A phenylalanine in a loop of protein E6 from human papillomavirus 4 meets two helices of the starting design, a 68-residue minibinder. None of these binders has been made or tested; structures and binding effects alike are computed.

Target: MADGRPATLDDFCRRFDISFFDLRLTCIFCSHTVDLADLALFYLKKLSLVFRGNCYYACCSECLRLSALFEQENYFQCSIKAVHLEEIAQKKIKEICIRCICCLRLLDIVEKLDLLYSDETCYLIRGLWRGYCRNCIRKQ

Starting binder: NERDKKKFEVFRRYILYRKEGNPDAEKAGEELKEYFNKEELKILAEIIGEEDMSKEEFQKILEFLSKQ

This is the structural model for those sequences.
């Protein structure tokens, strides 16, 4: 908060007075310009810009997916059935943030309820809960 | 901080090799395992913008698992 640097795309646009459609942000991993479709997905997933070398970076969807796969392979901690998640987290499912294990999209309430009622598994990866979103569950 | 820069560069190279289909991706991945012994790679945590689970929360998970 005290650092003054914008973390989200909307804060970045507001802070630097730039239209979203005029954004030209580079992917932190592949150094290519992130196209507007991937930048919109970055925003919708509520992801944060990275500041390195006095520059702001986003992440294209392919590099994000590969990063998520790496994190799954190397930072997996445990798995539990979703039905136990509320007890462990001491919250109702709607209050528990779960990102997709494949694409890192935030699961909506319907997807989270589907995890509960379909006896699906949740994965703890780097201290964060993951599960399959509706778009990625068919790729299991 | 210099170690963090090195970890990030190794991770970035691994991602690029995977994206390009470079056969050296496997070697880069093995190099990354050396960096993960006791330290976490934090770039993805910065992108996600979420804090790591607290030690108290993780302890509760371990207690739950021990009852199975």

That target residue is Phe29. Every swap is in the binder and is made on the reference, meaning the best design so far. Swaps carry forward only when a design becomes the new reference.

## Design 1: position 47

Q: Does swapping isoleucine 47 to valine sacrifice binding strength?

A: Yes, predicted strength falls. Ile47, in helix 3, rests against target Phe29, Leu47 and Val50 and shares a backbone hydrogen bond with Ser48. The variant cannot be placed reliably; valine, one carbon smaller, may underfill this greasy pocket.

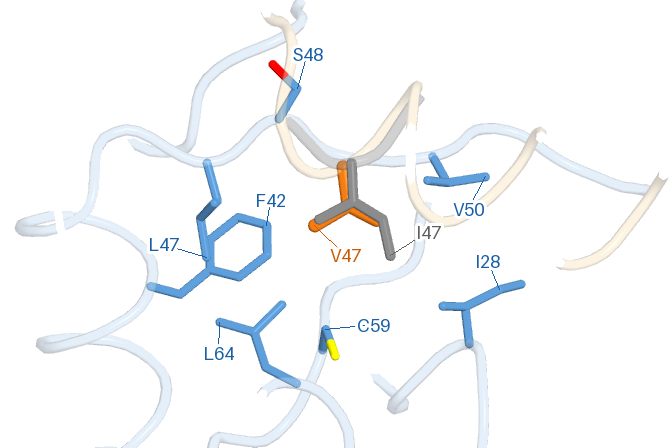
Isoleucine 47 (gray) to valine (orange), with target Phe42, Leu47 and Val50 (blue). Here and below, any dashes link polar atoms that lie close in one sampled model; the text counts only contacts that most of the models share.

## Design 2: positions 43 and 47

Q: Before I order isoleucine 43 to glutamate with isoleucine 47 to asparagine, do they hurt binding?

A: Yes, predicted binding suffers. Both isoleucines touch target Phe29 and Val50. No dependable pose emerges with the polar replacements, which probably suit that hydrophobic surface poorly.

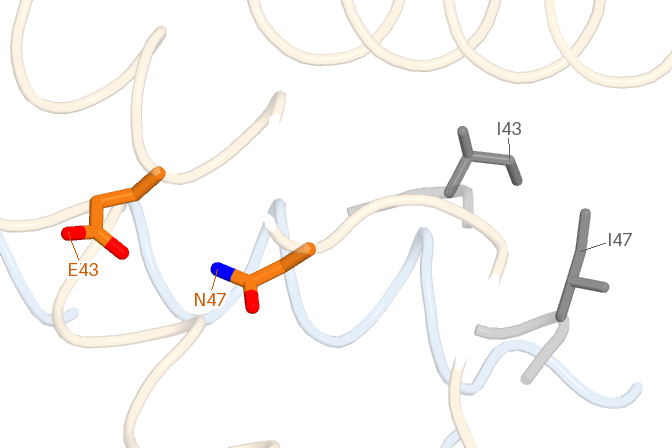
Isoleucine 43 to glutamate and isoleucine 47 to asparagine, with the old binder overlaid on the new pose.

## Design 3: positions 16 and 47

Q: Assume we swap leucine 16 to glutamate and isoleucine 47 to leucine. Is binding predicted to drop?

A: No, it is predicted to stay level. Position 16, in helix 1, lets go of target Cys30. The new leucine keeps target Phe29, Val50 and the backbone bond, trading Leu47 for Phe42 and Cys59. Matching isoleucine's size and greasiness may suffice.

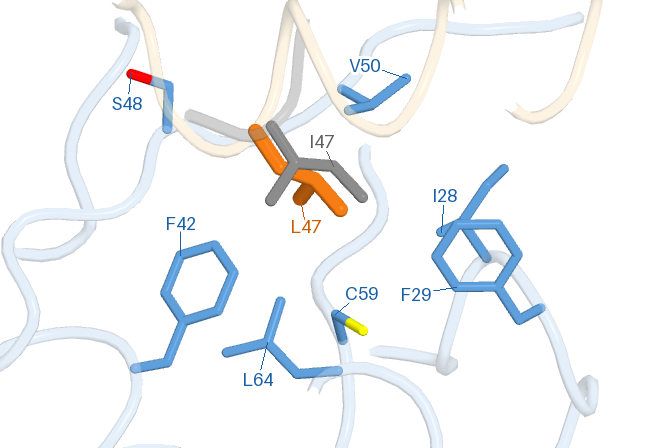
Isoleucine 47 to leucine, with target Phe29, Phe42, Val50 and Cys59.

## Design 4: positions 18 and 50

Q: Claim: arginine 18 to lysine with glutamate 50 to leucine improves on the reference. Agree or disagree?

A: Disagree; predicted binding is about equal. Lys18, in helix 1, still meets target Leu66. Loop residue 50 keeps target Leu128 but loses its salt bridge to Arg99, which seems dispensable.

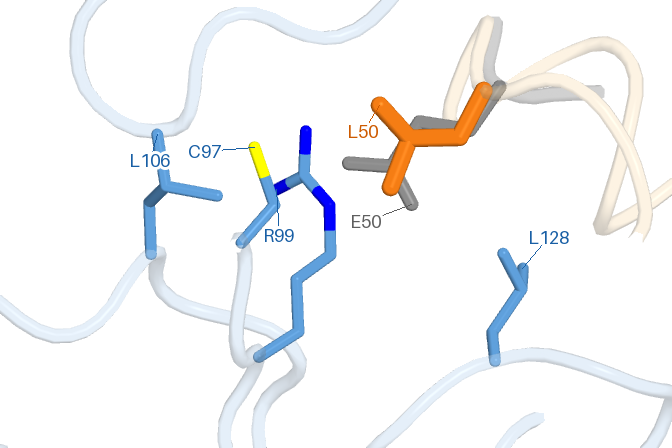
Glutamate 50 to leucine, with target Arg99 and Leu128.

## Design 5: position 48

Q: True or false: with isoleucine 48 to asparagine, binding falls below the reference?

A: True, it is predicted to bind less well. Ile48, in helix 3, lies against target Arg99 and Leu104. Asparagine leaves the pose uncertain, perhaps because its amide cannot replace that nonpolar packing.

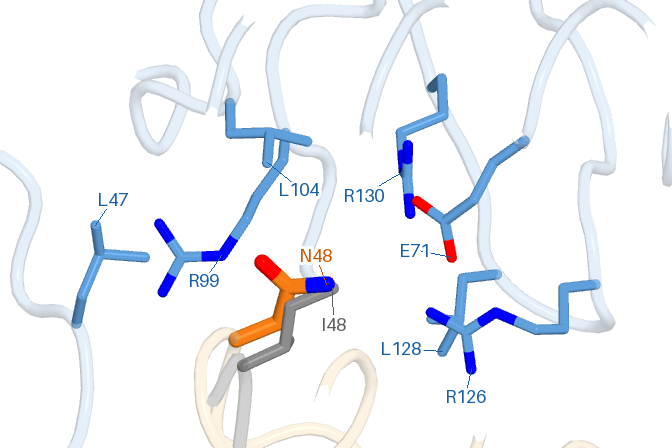
Isoleucine 48 to asparagine, with target Arg99 and Leu104.

## Design 6: positions 8 and 11

Q: Do phenylalanine 8 to serine and phenylalanine 11 to tryptophan sacrifice binding strength?

A: No, predicted strength improves, making this the new reference. In helix 1, position 8 releases target Ile28. Position 11 keeps target Phe29 and trades Ser67 and Phe70 for Cys30, Cys63 and Leu66. The broader ring may fit better, though either swap could contribute.

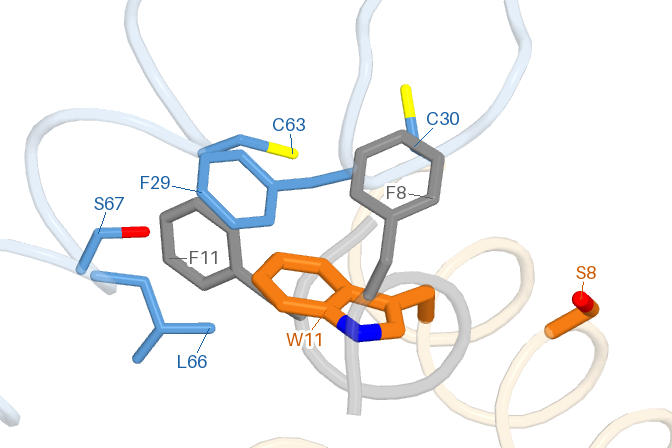
Phenylalanine 8 to serine and phenylalanine 11 to tryptophan, old binder overlaid on the new pose, with target Phe29, Cys63 and Leu66.

## Design 7: positions 40 and 46

Q: Before glutamate 40 to tyrosine and glutamate 46 to asparagine go on the order sheet, do they hurt binding?

A: No, the prediction is essentially neutral. In helix 3, Tyr40 keeps target Phe29 and adds Phe70, while position 46 exchanges a salt bridge with target Arg52 for contact with Val50. Gain and loss may cancel.

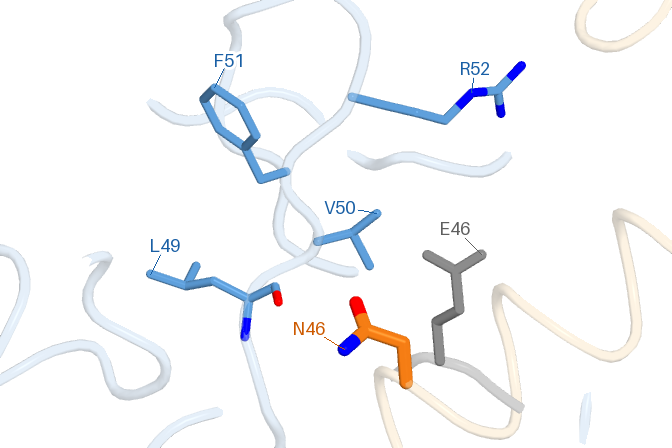
Glutamate 46 to asparagine, with target Val50 and Arg52.

## Design 8: positions 45 and 48

Q: Suppose we swap alanine 45 to phenylalanine and isoleucine 48 to phenylalanine. Is binding expected to drop?

A: Yes, a drop is predicted. Ala45 only grazes target Arg126, and Ile48 meets target Arg99. Two bulky rings may crowd helix 3 against the target, but the new pose is too uncertain to tell.

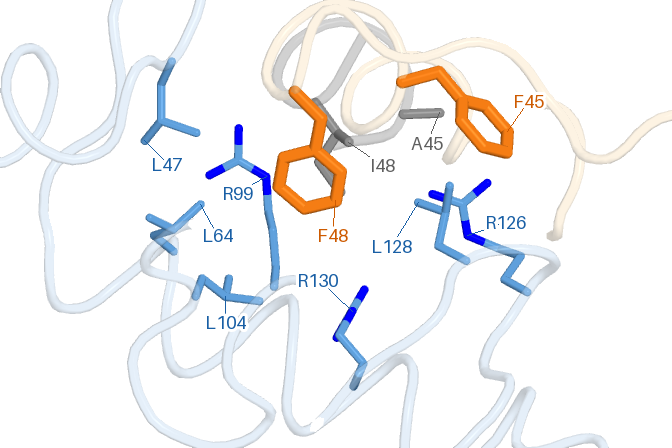
Alanine 45 and isoleucine 48 to phenylalanine, with target Arg99 and Arg126.

## Design 9: positions 11 and 64

Q: Claim: tryptophan 11 to leucine with phenylalanine 64 to lysine beats the reference. Agree?

A: Disagree; predicted binding is far worse. Trp11 covers the target's Phe29 patch, and Phe64, in helix 4, meets target His84, Glu87 and Ile88. Removing both rings plausibly loosens both areas, and no trustworthy pose remains.

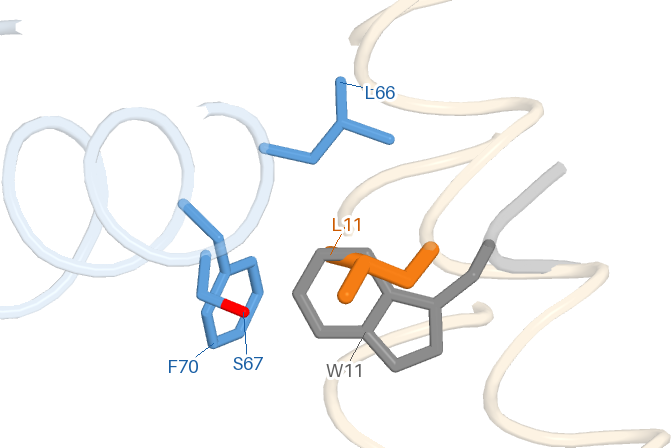
Tryptophan 11 to leucine, old binder overlaid on the new pose, with target Leu66, Ser67 and Phe70.

## Design 10: positions 12 and 44

Q: True or false: arginine 12 to tryptophan with leucine 44 to methionine weakens binding?

A: True, modelled binding is weaker. Arg12, in helix 1, hydrogen-bonds to the target's Cys30 backbone; Leu44, in helix 3, touches target Ser67 and Glu71. Tryptophan may not reproduce that bond, but an unreliable pose leaves the cause open.

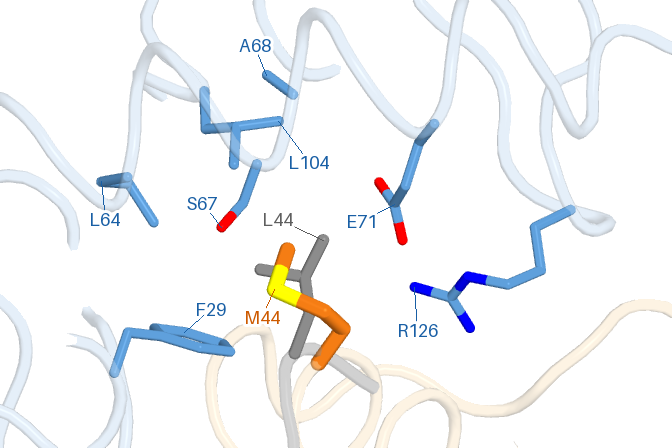
Leucine 44 to methionine, with target Ser67 and Glu71.

## Design 11: position 58

Q: Does phenylalanine 58 to tyrosine cost binding strength?

A: No, predicted strength improves, and this becomes the reference. Phe58, in helix 4, leans on target Leu124, whereas Tyr58 just brushes target Gln77. Its hydroxyl may suit that polar neighbour, though so faint a contact hardly explains the gain.

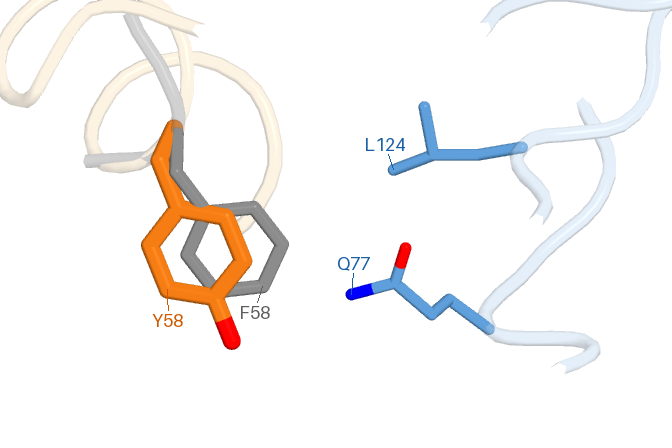
Phenylalanine 58 to tyrosine, with target Gln77 and Leu124.

## Design 12: positions 32 and 64

Q: Before I order leucine 32 to phenylalanine with phenylalanine 64 to leucine, do they hurt binding?

A: No, they are predicted to help greatly, giving a new reference. Phe32, in helix 2, keeps target Leu66 and Phe70, perhaps covering them more fully with its ring. Leu64 keeps target Ile80 and His84 but loses Ile88. Elsewhere, binder Leu41 gains a backbone hydrogen bond to target Arg126. Neither swap can claim sole credit.

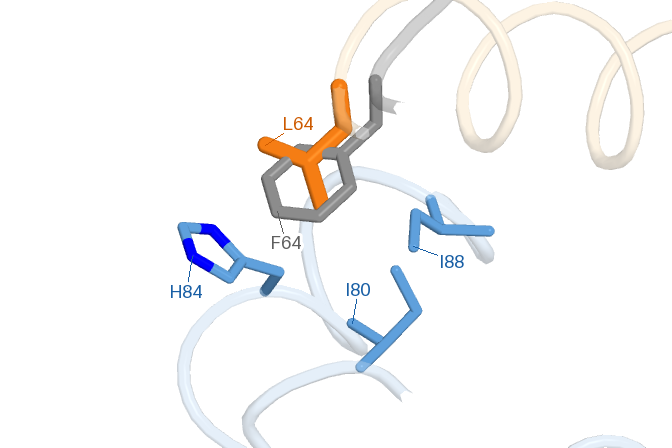
Phenylalanine 64 to leucine, with target Ile80, His84 and Ile88.

## Design 13: positions 7 and 11

Q: Assume we swap lysine 7 to leucine and tryptophan 11 to methionine. Is binding predicted to drop?

A: Yes, a steep drop is predicted. Position 7, in helix 1, skims the target either way. Met11 retains target Phe29, Cys63 and Leu66, but a flexible chain may cover them less well than a flat ring. Binder Phe32 also loses target Phe70.

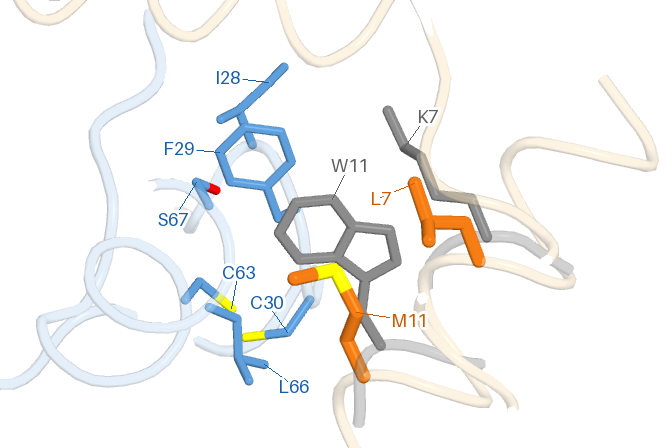
Lysine 7 to leucine and tryptophan 11 to methionine, with target Phe29, Cys63 and Leu66.

## Design 14: positions 36 and 43

Q: Claim: phenylalanine 36 to valine with isoleucine 43 to lysine makes a better binder. Agree or disagree?

A: Disagree; computed binding is far worse. Loop residue 36 keeps target Phe70 but loses Ser67. Lys43 still touches target Ile28 and Phe29, yet brings positive charge beside Arg52. Repulsion and lost packing could both matter.

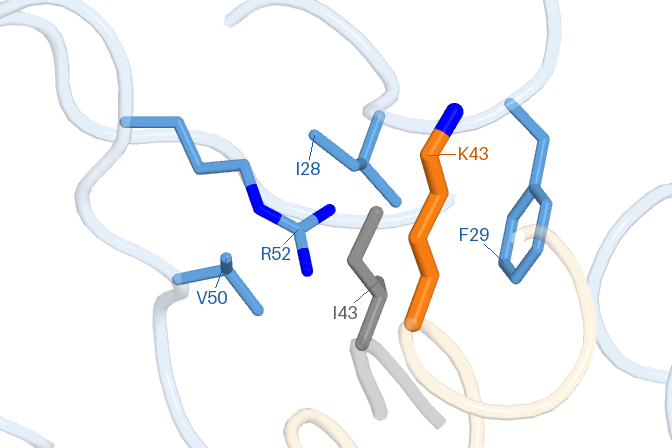
Isoleucine 43 to lysine, with target Ile28, Phe29 and Arg52.

## Design 15: position 11

Q: True or false: with tryptophan 11 to isoleucine, binding no longer matches the reference?

A: True, predicted binding is far weaker. Ile11 keeps target Phe29 and gains Cys30 but loses Cys63 and Leu66. It appears too short to span from the target's loop to its helix.

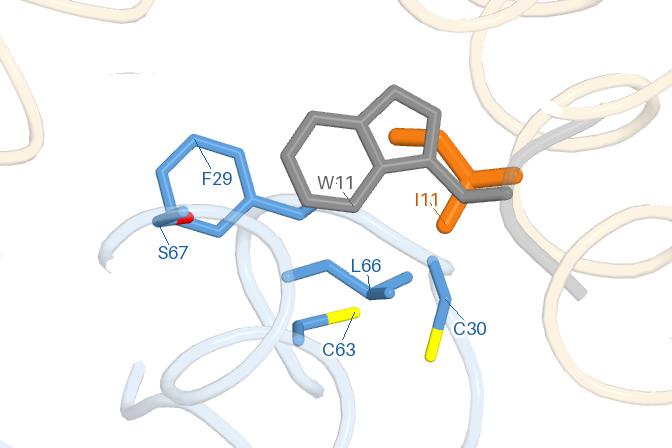
Tryptophan 11 to isoleucine, with target Phe29, Cys30, Cys63 and Leu66.

## Design 16: position 11

Q: Does tryptophan 11 to leucine, on its own, sacrifice binding strength?

A: Yes, predicted strength falls sharply. Leu11 holds target Phe29 and Cys63 and adds Cys30, but misses Leu66. Binder Arg12 also loses its hydrogen bond to target His32. Greasiness without tryptophan's breadth seems insufficient.

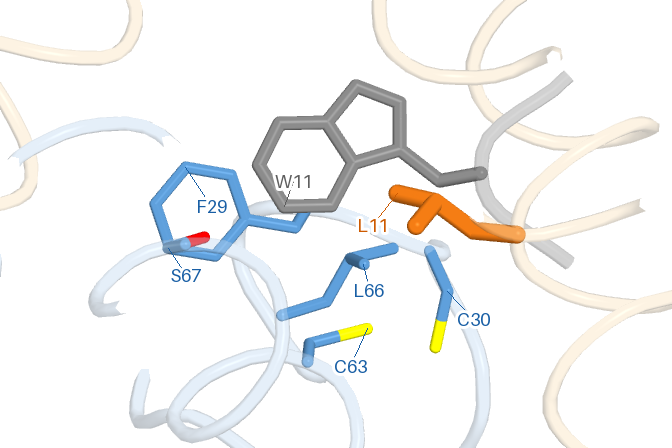
Tryptophan 11 to leucine, with target Phe29, Cys63 and Leu66.

## Design 17: positions 48 and 53

Q: Before I order isoleucine 48 to glutamine with methionine 53 to glutamate, do they hurt binding?

A: Yes, predicted binding suffers badly. Ile48 makes only glancing contacts here, whereas Gln48 hydrogen-bonds to target Glu71, Arg99 and Arg130. However, loop residue 53 loses target Leu124, Trp129 and its backbone bond with Gly127. Those losses may outweigh the new bonds, though neither swap is isolated.

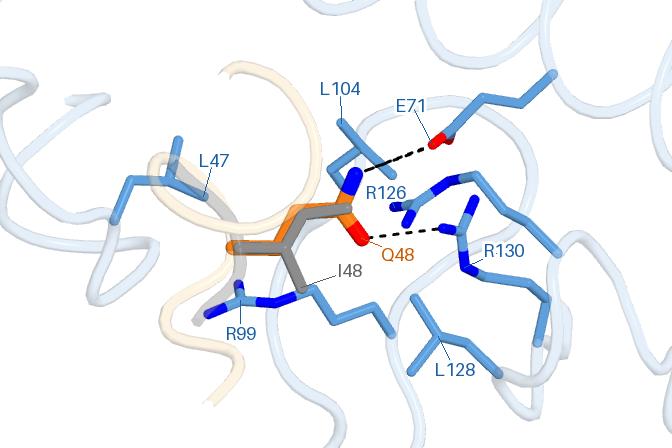
Isoleucine 48 to glutamine, with target Glu71, Arg99 and Arg130.

## Design 18: positions 12 and 60

Q: Suppose we swap arginine 12 to threonine and lysine 60 to methionine. Is binding expected to drop?

A: Yes, a large drop is predicted. Met60, in helix 4, keeps target Ile88 and Gln90. Thr12 still hydrogen-bonds to target His32 but loses Cys30, and binder Met53 slips from target Trp129. Arginine's reach may matter, although either swap could be responsible.

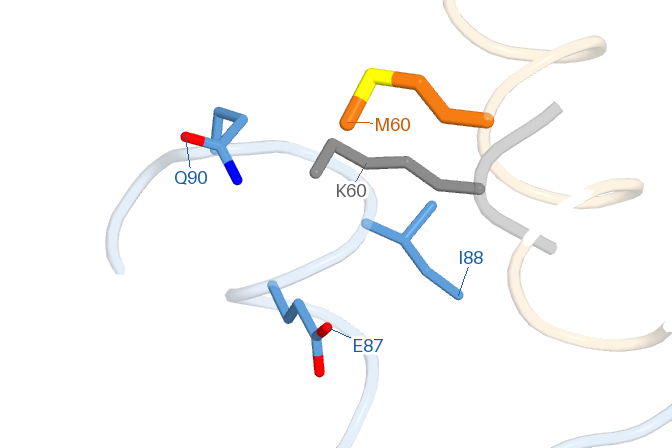
Lysine 60 to methionine, with target Ile88 and Gln90.

## The overall best

Design 12 is predicted to bind far better than the start. It carries phenylalanine 8 to serine, phenylalanine 11 to tryptophan, leucine 32 to phenylalanine, phenylalanine 58 to tyrosine and phenylalanine 64 to leucine.

Final binder: NERDKKKSEVWRRYILYRKEGNPDAEKAGEEFKEYFNKEELKILAEIIGEEDMSKEEYQKILELLSKQ

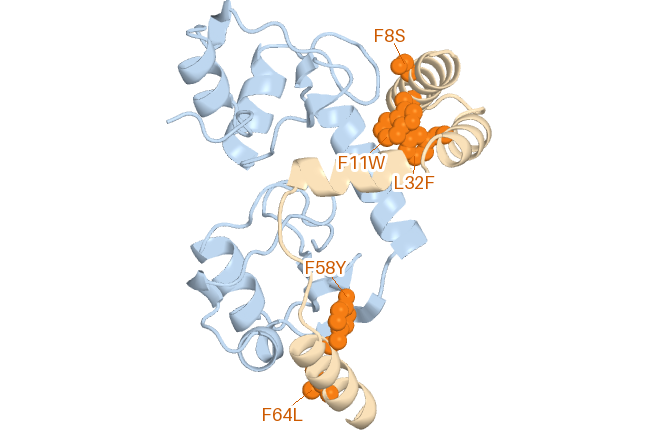
The final complex, target pale blue and binder pale orange, with changed side chains as orange spheres.

## What this target wants

The predictions most clearly favor tryptophan at binder position 11, spanning target Phe29, Cys63 and Leu66. Single swaps also support isoleucine at 47 and 48, and tyrosine at 58, which hydrogen-bonds to target Gln77 in the final model.

Paired swaps suggest, less firmly, keeping binder Arg12 for hydrogen bonding, Phe36, Ile43 and Met53 for hydrophobic packing, and Phe32 together with Leu64. Leucine seems acceptable at 47, and positions 16, 18, 40, 46 and 50 tolerate the swaps tried, even when salt bridges disappear.

The predictions disfavor smaller, nonaromatic side chains at 11, valine at 47 and asparagine at 48, and, more tentatively, charge at 43 or 53 and bulky rings at both 45 and 48.